# Fitting a nanobody to a bacterial CBS domain protein

A lone tyrosine, set on a strand, is the only aromatic residue at this site on a CBS domain-containing protein from Gammaproteobacteria. The rest is a partly hydrophobic helix and loops carrying several charged side chains.

The target sequence is: MESLKVKDYMNVRPVTFTESLSLSAALDKLLTAKQIGGPVINEHKQVVGFISEQDMIHKLLKVGYHCQDSHTVSECMQTDVLTVSGEDTIIVLAETMTGQKPKIYPVVDDGRLVGVITRRDVLTAISNQIGACFKHPL

The starting nanobody is: QVQLQESGGGLVQAGGSLRLSCAASGNTSSLDGMGWYRQAPGKEREFVAAIGLLGVTGYADSVKGRFTISRDNAKNTVYLQMNSLKPEDTAVYYCASVTHQYWGQGTQVTVSS

Predicted starting complex, target first:
């Protein structure tokens, strides 16, 4: 199997967040982008956290219908963030995604965010490789 | 928690070979795939090679054909066999999980002309 790379299948323009962004604004960004989660970055584009739809649901159930926008991304983000490199292989990442692992990973190269890759992106890459294999046996 | 310890670095002449080892200890059942990364002086850390739990491997283009990653599950150890070494392979080599959760302290590889 040829080495498929994360950077070739990742989303290079993901929606991102800052620590001070309000929770309601973050929710709107996620829903508008149809992105299941996103990296929280600082002014140097370094990943300092991650916020997922699951994190949002948990926090919003706790505070959401009181109609107060007093909470920020920093209050519900994960700070122990799992990331991958753009040069990492799709197949090794696919193997890692089995089980109780994130469905989306920030992609970090040179200490900075360069994209995000989802389970769907990984499946797209694998599907393309499978299609190529079936075209050649004839 | 998982601890990663690299070994096998050193000084070698161009065209030579080295074998790096990465021993994992602690709660190794939580490990995902493992990889090697390197950082030359004044450069950013770059991917070298990775191996998954099921043995699938991947390589950076600059090392493909010269480097081979392998693992011994019984010893919880990942190896990087580096052949046909070039001066540009000079770097600190780090072992890490592919999700960047765990990192070793690095081992120096120096390739002289």
């Amino acid at each position: 199997m040829e080495s498929l790379k994360v950077k070739d299948y990742m989303n290079v323009r993901p929606v991102t967040f800052t620590e001070s962004l309000s929770l309601s604004a973050a929710l709107d960004k996620l829903l508008t982008a149809k992105q299941i989660g996103g990296p929280v970055i600082n002014e140097h584009k370094q990943v300092v956290g991650f916020i997922s739809e699951q994190d949002m649901i948990h926090k919003l159930l706790k505070v959401g219908y009181h109609c107060q926008d007093s909470h920020t991304v920093s209050e519900c983000m994960q700070t122990d963030v799992l990331t991958v490199s753009g040069e990492d292989t799709i197949i090794v990442l696919a193997e890692t995604m089995t089980g109780q692992k994130p469905k989306i990973y920030p992609v970090v190269d040179d200490g900075r965010l360069v994209g995000v890759i989802t389970r769907r992106d990984v499946l797209t890459a694998i599907s393309n490789q499978i299609g190529a294999c079936f075209k050649h046996p004839l | 928690q998982v601890q990663l310890q690299e070994s096998g670095g050193g000084l070698v002449q161009a065209g030579g070979s080295l074998r790096l080892s990465c021993a994992a200890s602690g709660n190794t059942s939580s490990l995902d795939g493992m990889g090697w990364y390197r950082q030359a002086p004044g450069k950013e850390r770059e991917f070298v090679a990775a191996i998954g739990l099921l043995g699938v491997t991947g390589y950076a283009d600059s090392v493909k054909g010269r480097f081979t990653i392998s693992r011994d599950n019984a010893k919880n150890t990942v190896y990087l066999q580096m052949n046909s070494l070039k001066p540009e392979d000079t770097a600190v080599y780090y072992c890490a999980s592919v999700t960047h959760q765990y990192w070793g302290q690095g081992t120096q590889v120096t390739v002289s002309s």

All structures and outcomes here come from computation, and none from an assay. Residues are numbered sequentially along each chain, without an antibody numbering scheme. Each candidate is built on the best design so far, called the template, and compared with it.

## 1. Y59R

The binder is altered by Y59R, and its predicted grip stays much as it was. In CDR2, Tyr59 only grazes the target's Lys5 and Thr89, whereas arginine forms a salt bridge with target Glu2. The pairing may barely repay the cost of taking water from both charges. The template is unchanged.

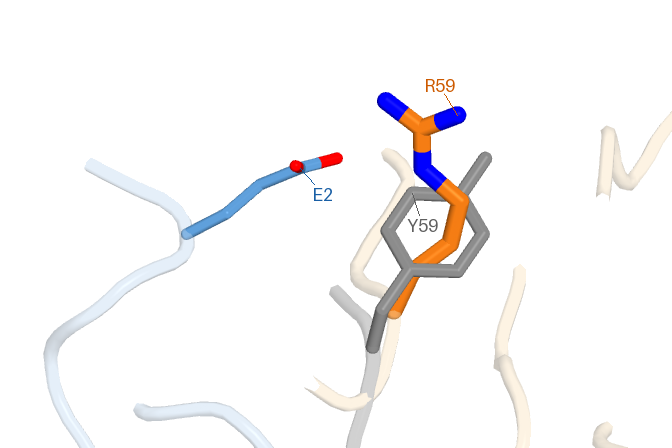
Y59R beside target Glu2, with the old side chain in gray, the new one in orange and the target in blue. Each close-up shows one of several predicted models, with close polar atoms joined by dashes; the discussion ignores those that don't recur across predictions.

## 2. L53I and L54Y

With L53I and L54Y, modelled binding holds about steady. Both CDR2 positions keep their backbone hydrogen bonds to Glu95 on the target helix, and Tyr54 rests against that glutamate as leucine did. Backbone contacts plausibly explain the tolerance. Neither edit is kept.

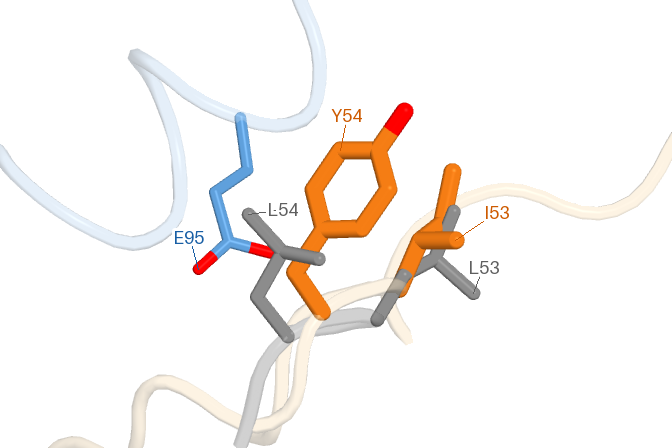
L53I and L54Y beside target Glu95.

## 3. G33P, G52R and L53F

Together, G33P, G52R and L53F make predicted binding far weaker. Gly33 in CDR1 lies just within reach of target Thr96, and Gly52 in CDR2 skims target Val92 and Glu95. The candidate cannot be placed reliably, so the fate of the backbone bond from position 53 is unknown. Crowding where the glycines face the helix is a reasonable guess.

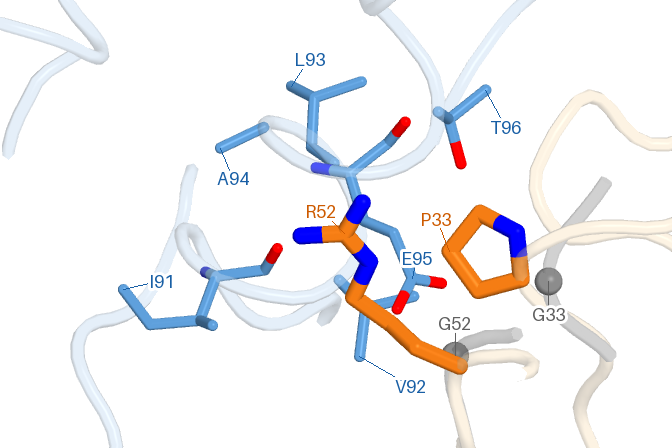
G52R and G33P laid onto the template's pose, beside target Ile91 through Thr96.

## 4. H100K

The binder takes H100K, and its predicted grip tightens greatly. In CDR3, His100 lies along target Thr83, Val84 and Ser85, hydrogen bonding to the threonine and serine. Lysine trades all this for a salt bridge with target Asp88, an acid that probably suits its long, positively charged side chain.

Elsewhere, binder Phe47 gains contact with target Thr89, and binder Gly55 and Val56 gain backbone hydrogen bonds to target Glu95, so better overall seating may contribute. This candidate becomes the template.

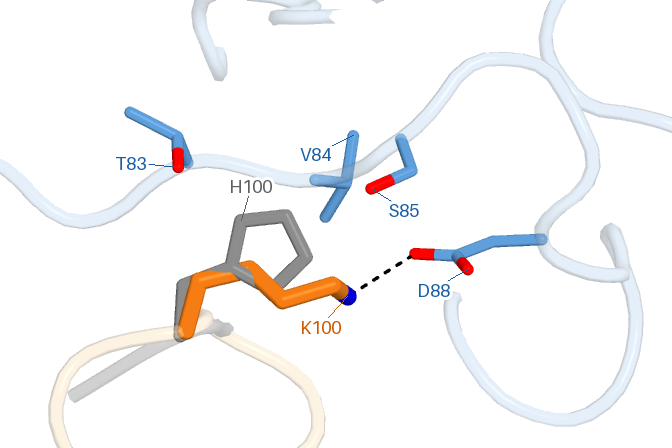
H100K with target Thr83, Val84, Ser85 and Asp88.

## 5. D32L

With D32L, computed binding deteriorates sharply. In the current template, Asp32 of CDR1 rests on target Thr96, makes a backbone hydrogen bond to it, and forms a salt bridge with target Lys101. Leucine is similar in size but cannot pair with a charge, which may be why no dependable binding arrangement emerges. Asp32 stays.

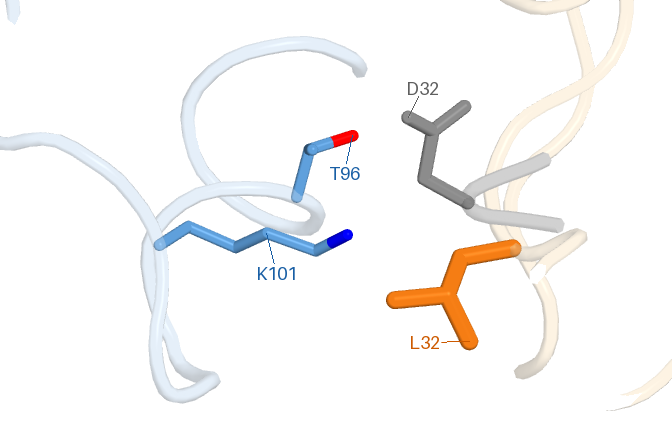
D32L laid onto the template's pose, near target Thr96 and Lys101.

## 6. D32S and T99G

D32S and T99G make predicted binding much weaker. Serine removes the charge facing target Lys101. Glycine removes the CDR3 side chain that meets target Leu82 and Tyr105, and may loosen the backbone that hydrogen bonds to the backbone of target Thr83. The resulting complex is too uncertain to interpret, and either edit could be responsible.

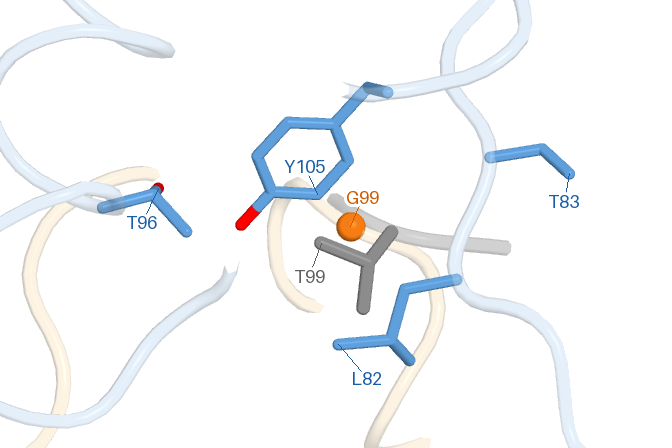
T99G with target Leu82, Thr83, Thr96 and Tyr105.

## 7. L53P and Y59R

The binder is altered by L53P and Y59R, and its modelled grip tightens. Pro53 exchanges leucine's backbone hydrogen bond to target Glu95 for packing against Glu95 and Thr96. Arg59 makes a salt bridge and a backbone hydrogen bond with target Glu2, while binder Phe47 loses its contact with target Asp88.

Since Y59R alone made little difference earlier, proline is the likelier contributor, perhaps by stiffening CDR2, although it is not tested alone. Both edits enter the template.

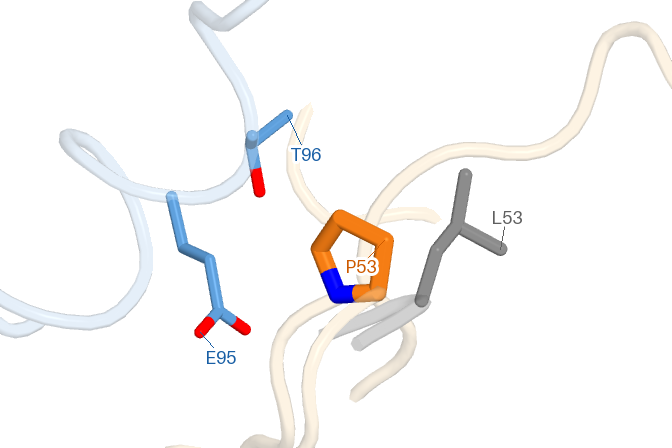
L53P beside target Glu95 and Thr96.

## 8. D32N and P53R

With D32N and P53R, predicted binding falls far below the template's. Asn32 still rests on target Thr96 but loses the salt bridge to Lys101. Arg53 recovers the backbone hydrogen bond to target Glu95 and gives up proline's packing. Asparagine nearly matches aspartate in shape, which hints that charge matters here, but the loss of proline clouds the comparison.

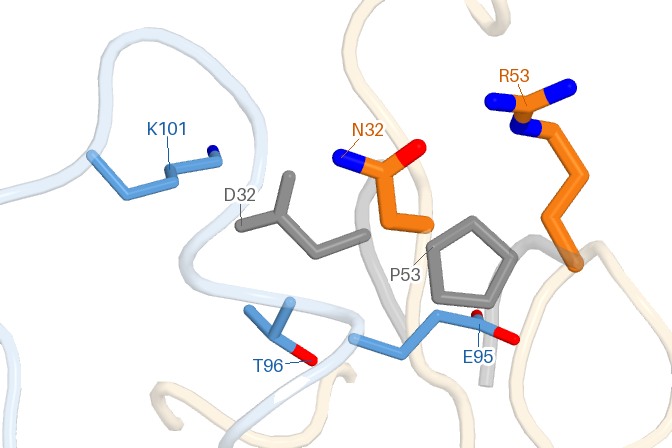
D32N and P53R with target Glu95, Thr96 and Lys101.

## 9. G33E and G52V

G33E and G52V make computed binding far weaker. Both put side chains where glycines lightly brush the target helix, and the nanobody no longer finds a convincing position. There may simply be no room, and Glu33 could also bring an unwelcome negative charge near target Glu95. The glycines remain.

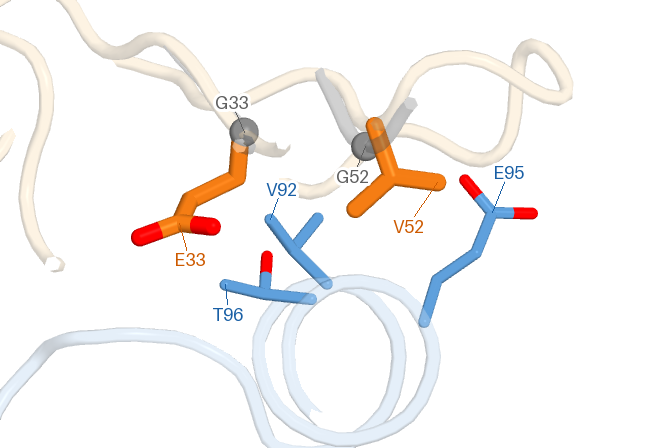
G33E and G52V laid onto the template's pose, beside target Val92, Glu95 and Thr96.

## 10. I51M, R59L and T99F

The binder takes I51M, R59L and T99F, and its predicted hold becomes firmer. Phe99 keeps threonine's contacts with target Leu82 and Tyr105 and the backbone bond to Thr83. It also reaches target Val84, Leu93, Thr96, Met97 and Lys101, apparently filling a largely hydrophobic pocket between helix and strand.

Met51, like isoleucine, hardly meets target Val92. Leu59 gives up the bonds to target Glu2 and only grazes Thr89, and binder Asp32 loses its packing against target Thr96. The contacts point to the ring, though this candidate alone cannot separate the edits. All three are carried forward.

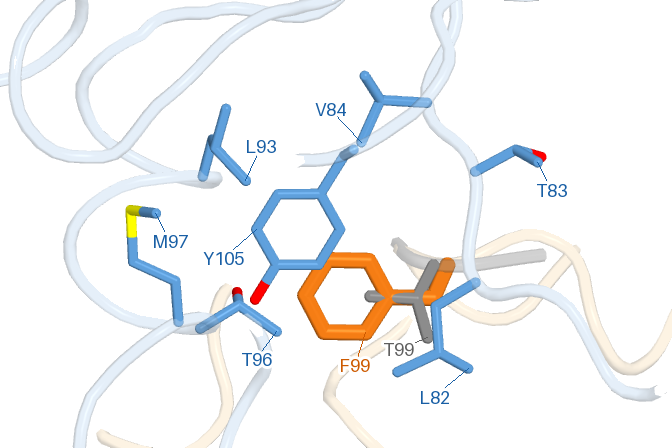
T99F among target Leu82, Thr83, Val84, Leu93, Thr96, Met97 and Tyr105.

## 11. D32L and G52F

With D32L and G52F, modelled binding deteriorates severely. The first removes the partner of target Lys101, and the second puts a ring where glycine skims target Val92, Glu95 and Thr96. No trustworthy complex results. D32L was already very damaging alone, so this says little about Phe52 itself.

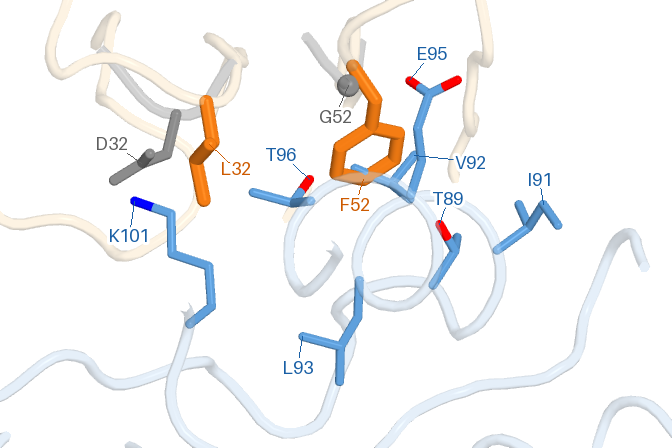
D32L and G52F laid onto the template's pose, with target residues including Val92, Glu95, Thr96 and Lys101.

## 12. Q101Y

Q101Y makes predicted binding weaker. Gln101 in CDR3 hydrogen bonds to target Asp80 and lies against Leu82. Tyrosine keeps a hydrogen bond to Asp80 but shifts its packing from Leu82 onto that aspartate. Exchanging a hydrophobic neighbour for a charged one is probably a poor trade, and the template keeps glutamine.

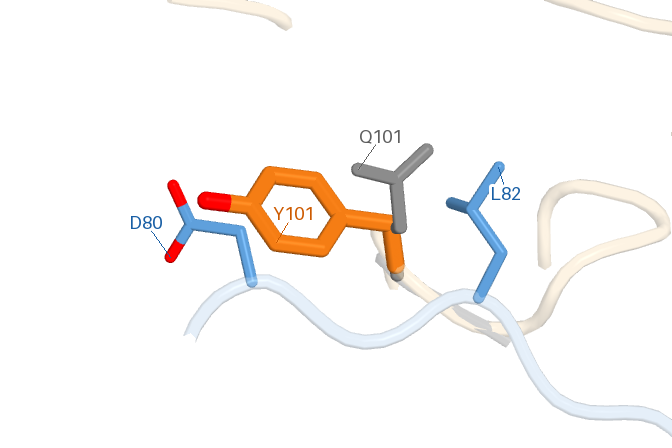
Q101Y with target Asp80 and Leu82.

## 13. D32G, A50V and L54R

The binder is altered by D32G, A50V and L54R, and its computed grip loosens greatly. In the template, Asp32 pairs with target Lys101, Ala50 sits against target Val92, and Leu54 holds target Glu95 through packing and a backbone bond. The new contacts cannot be read with confidence. Lost charge at 32 would fit the earlier candidates, but either CDR2 edit may add to the damage.

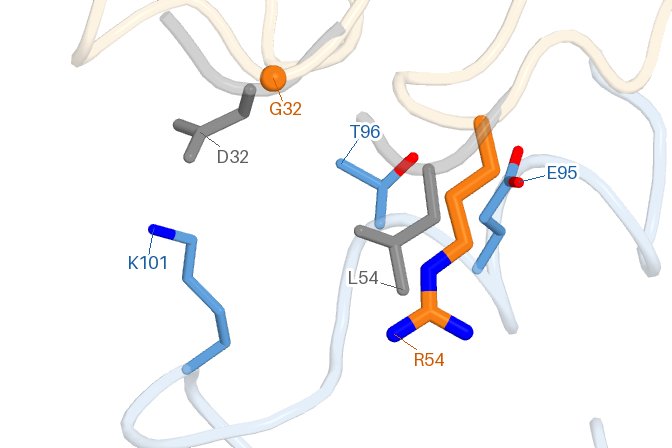
L54R and D32G with target Glu95, Thr96 and Lys101.

## 14. A50L, V98P and Q101F

With A50L, V98P and Q101F, predicted binding drops steeply. The placement is unreliable, leaving only the old contacts to reason from. Leucine may crowd target Val92, proline may distort CDR3 where Val98 meets target Val92 and Thr96, and the phenylalanine side chain cannot hydrogen bond to target Asp80. None can be singled out, and none is kept.

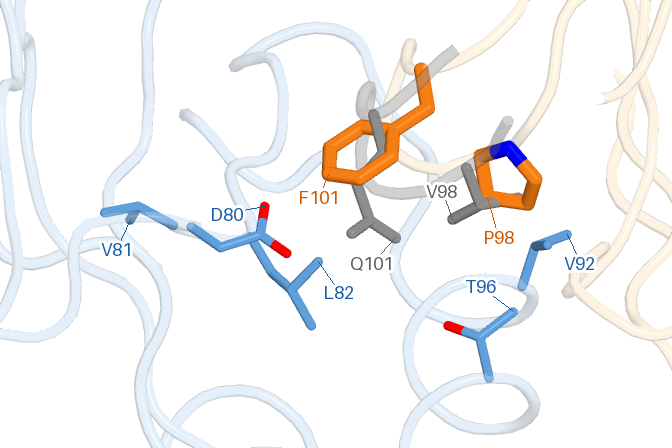
V98P and Q101F with target Asp80, Val81, Leu82, Val92 and Thr96.

## 15. F99T

F99T makes modelled binding weaker. Threonine retains the contacts with target Leu82 and Tyr105 and the backbone bond to Thr83, but lets go of Val84, Leu93, Thr96, Met97 and Lys101. Binder Asp32 regains packing and a backbone bond with target Thr96, without making up the difference. This reversal isolates position 99 and supports a contribution from the ring itself, so Phe99 stays.

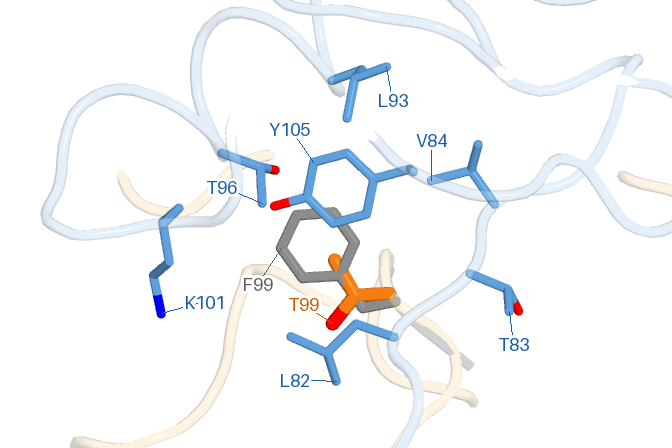
F99T with target residues including Leu82, Val84, Leu93, Thr96 and Tyr105.

## 16. G52Y and V56H

The binder takes G52Y and V56H, and its predicted hold slackens drastically. Gly52 lies close to the target helix, while Val56 rests against target Ile91 and Glu95 and makes a backbone bond to the latter. The candidate has no well-defined position on the target. Bulk at 52 is again a suspect, though the more polar histidine may also suit Ile91 poorly.

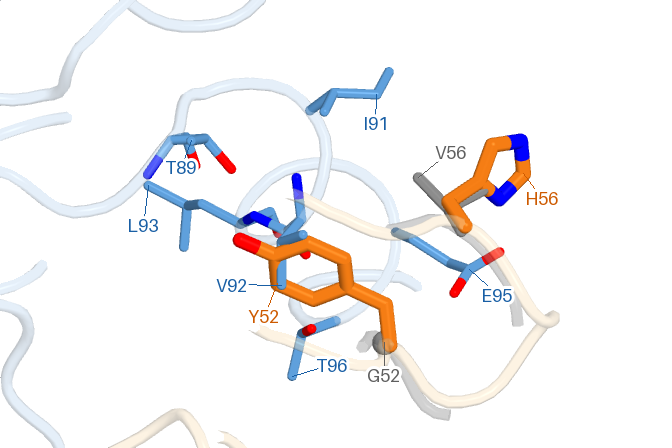
V56H and G52Y laid onto the template's pose, with target residues including Ile91, Val92, Glu95 and Thr96.

## 17. V98Y

With V98Y, computed binding declines relative to the template. Tyrosine keeps valine's contacts with target Val92 and Thr96, adds packing and a hydrogen bond at Leu93, the bond going to its backbone, and hydrogen bonds to Asp88.

Other binder residues pay for this: Tyr37 loses its hydrogen bond to target Asp88, Phe47 its contact with target Thr89, and Phe99 its backbone bond to target Thr83. The larger side chain seems to unsettle an interface that already fits, and Val98 is retained.

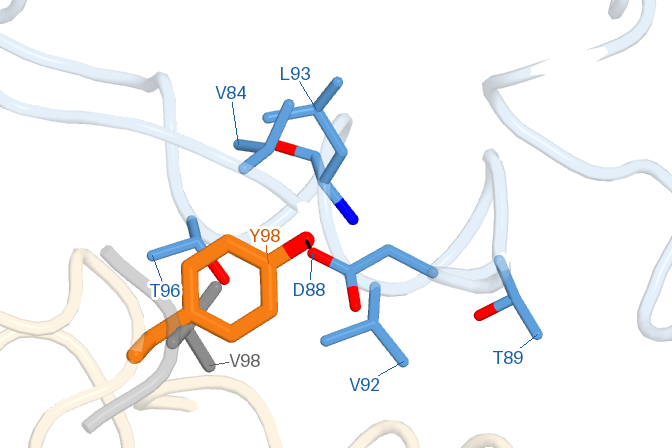
V98Y with target Val84, Asp88, Thr89, Val92, Leu93 and Thr96.

## What the target wants

The best design is candidate 10, which differs from the start by I51M, L53P, Y59L, T99F and H100K. It is predicted to bind far better than the starting nanobody, and its interface is modelled with confidence.

Its sequence is: QVQLQESGGGLVQAGGSLRLSCAASGNTSSLDGMGWYRQAPGKEREFVAAMGPLGVTGLADSVKGRFTISRDNAKNTVYLQMNSLKPEDTAVYYCASVFKQYWGQGTQVTVSS

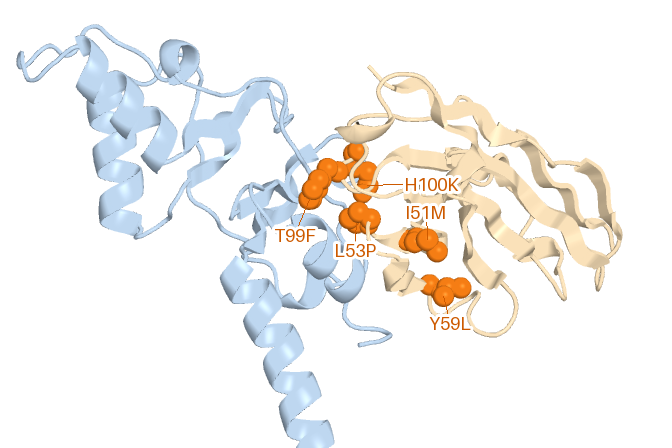
The final complex, with the target in pale blue, the binder in pale orange and the side chains that differ from the start as orange spheres.

The predictions most clearly favor two features of CDR3: lysine at 100 to pair with target Asp88, and phenylalanine at 99 to fill the pocket lined by target Leu82, Val84, Leu93, Met97 and Tyr105. On either side, compact Val98 and flexible, polar Gln101 each fare better than tyrosine.

They also favor a negative charge at binder position 32, facing target Lys101, and a CDR2 that lies close to the helix, with backbone bonds from positions 54 to 56 to target Glu95 and probably proline at 53. Small residues look safest at 33, 50 and 52, although these were changed only alongside other edits. Framework Tyr37 and Phe47 support the contact around target Asp88, while position 59 appears permissive.

The edits to avoid, on these predictions, are those that neutralize Asp32, add bulk where the binder already lies against the helix, or gain local contacts at the expense of the surrounding hydrogen bonds.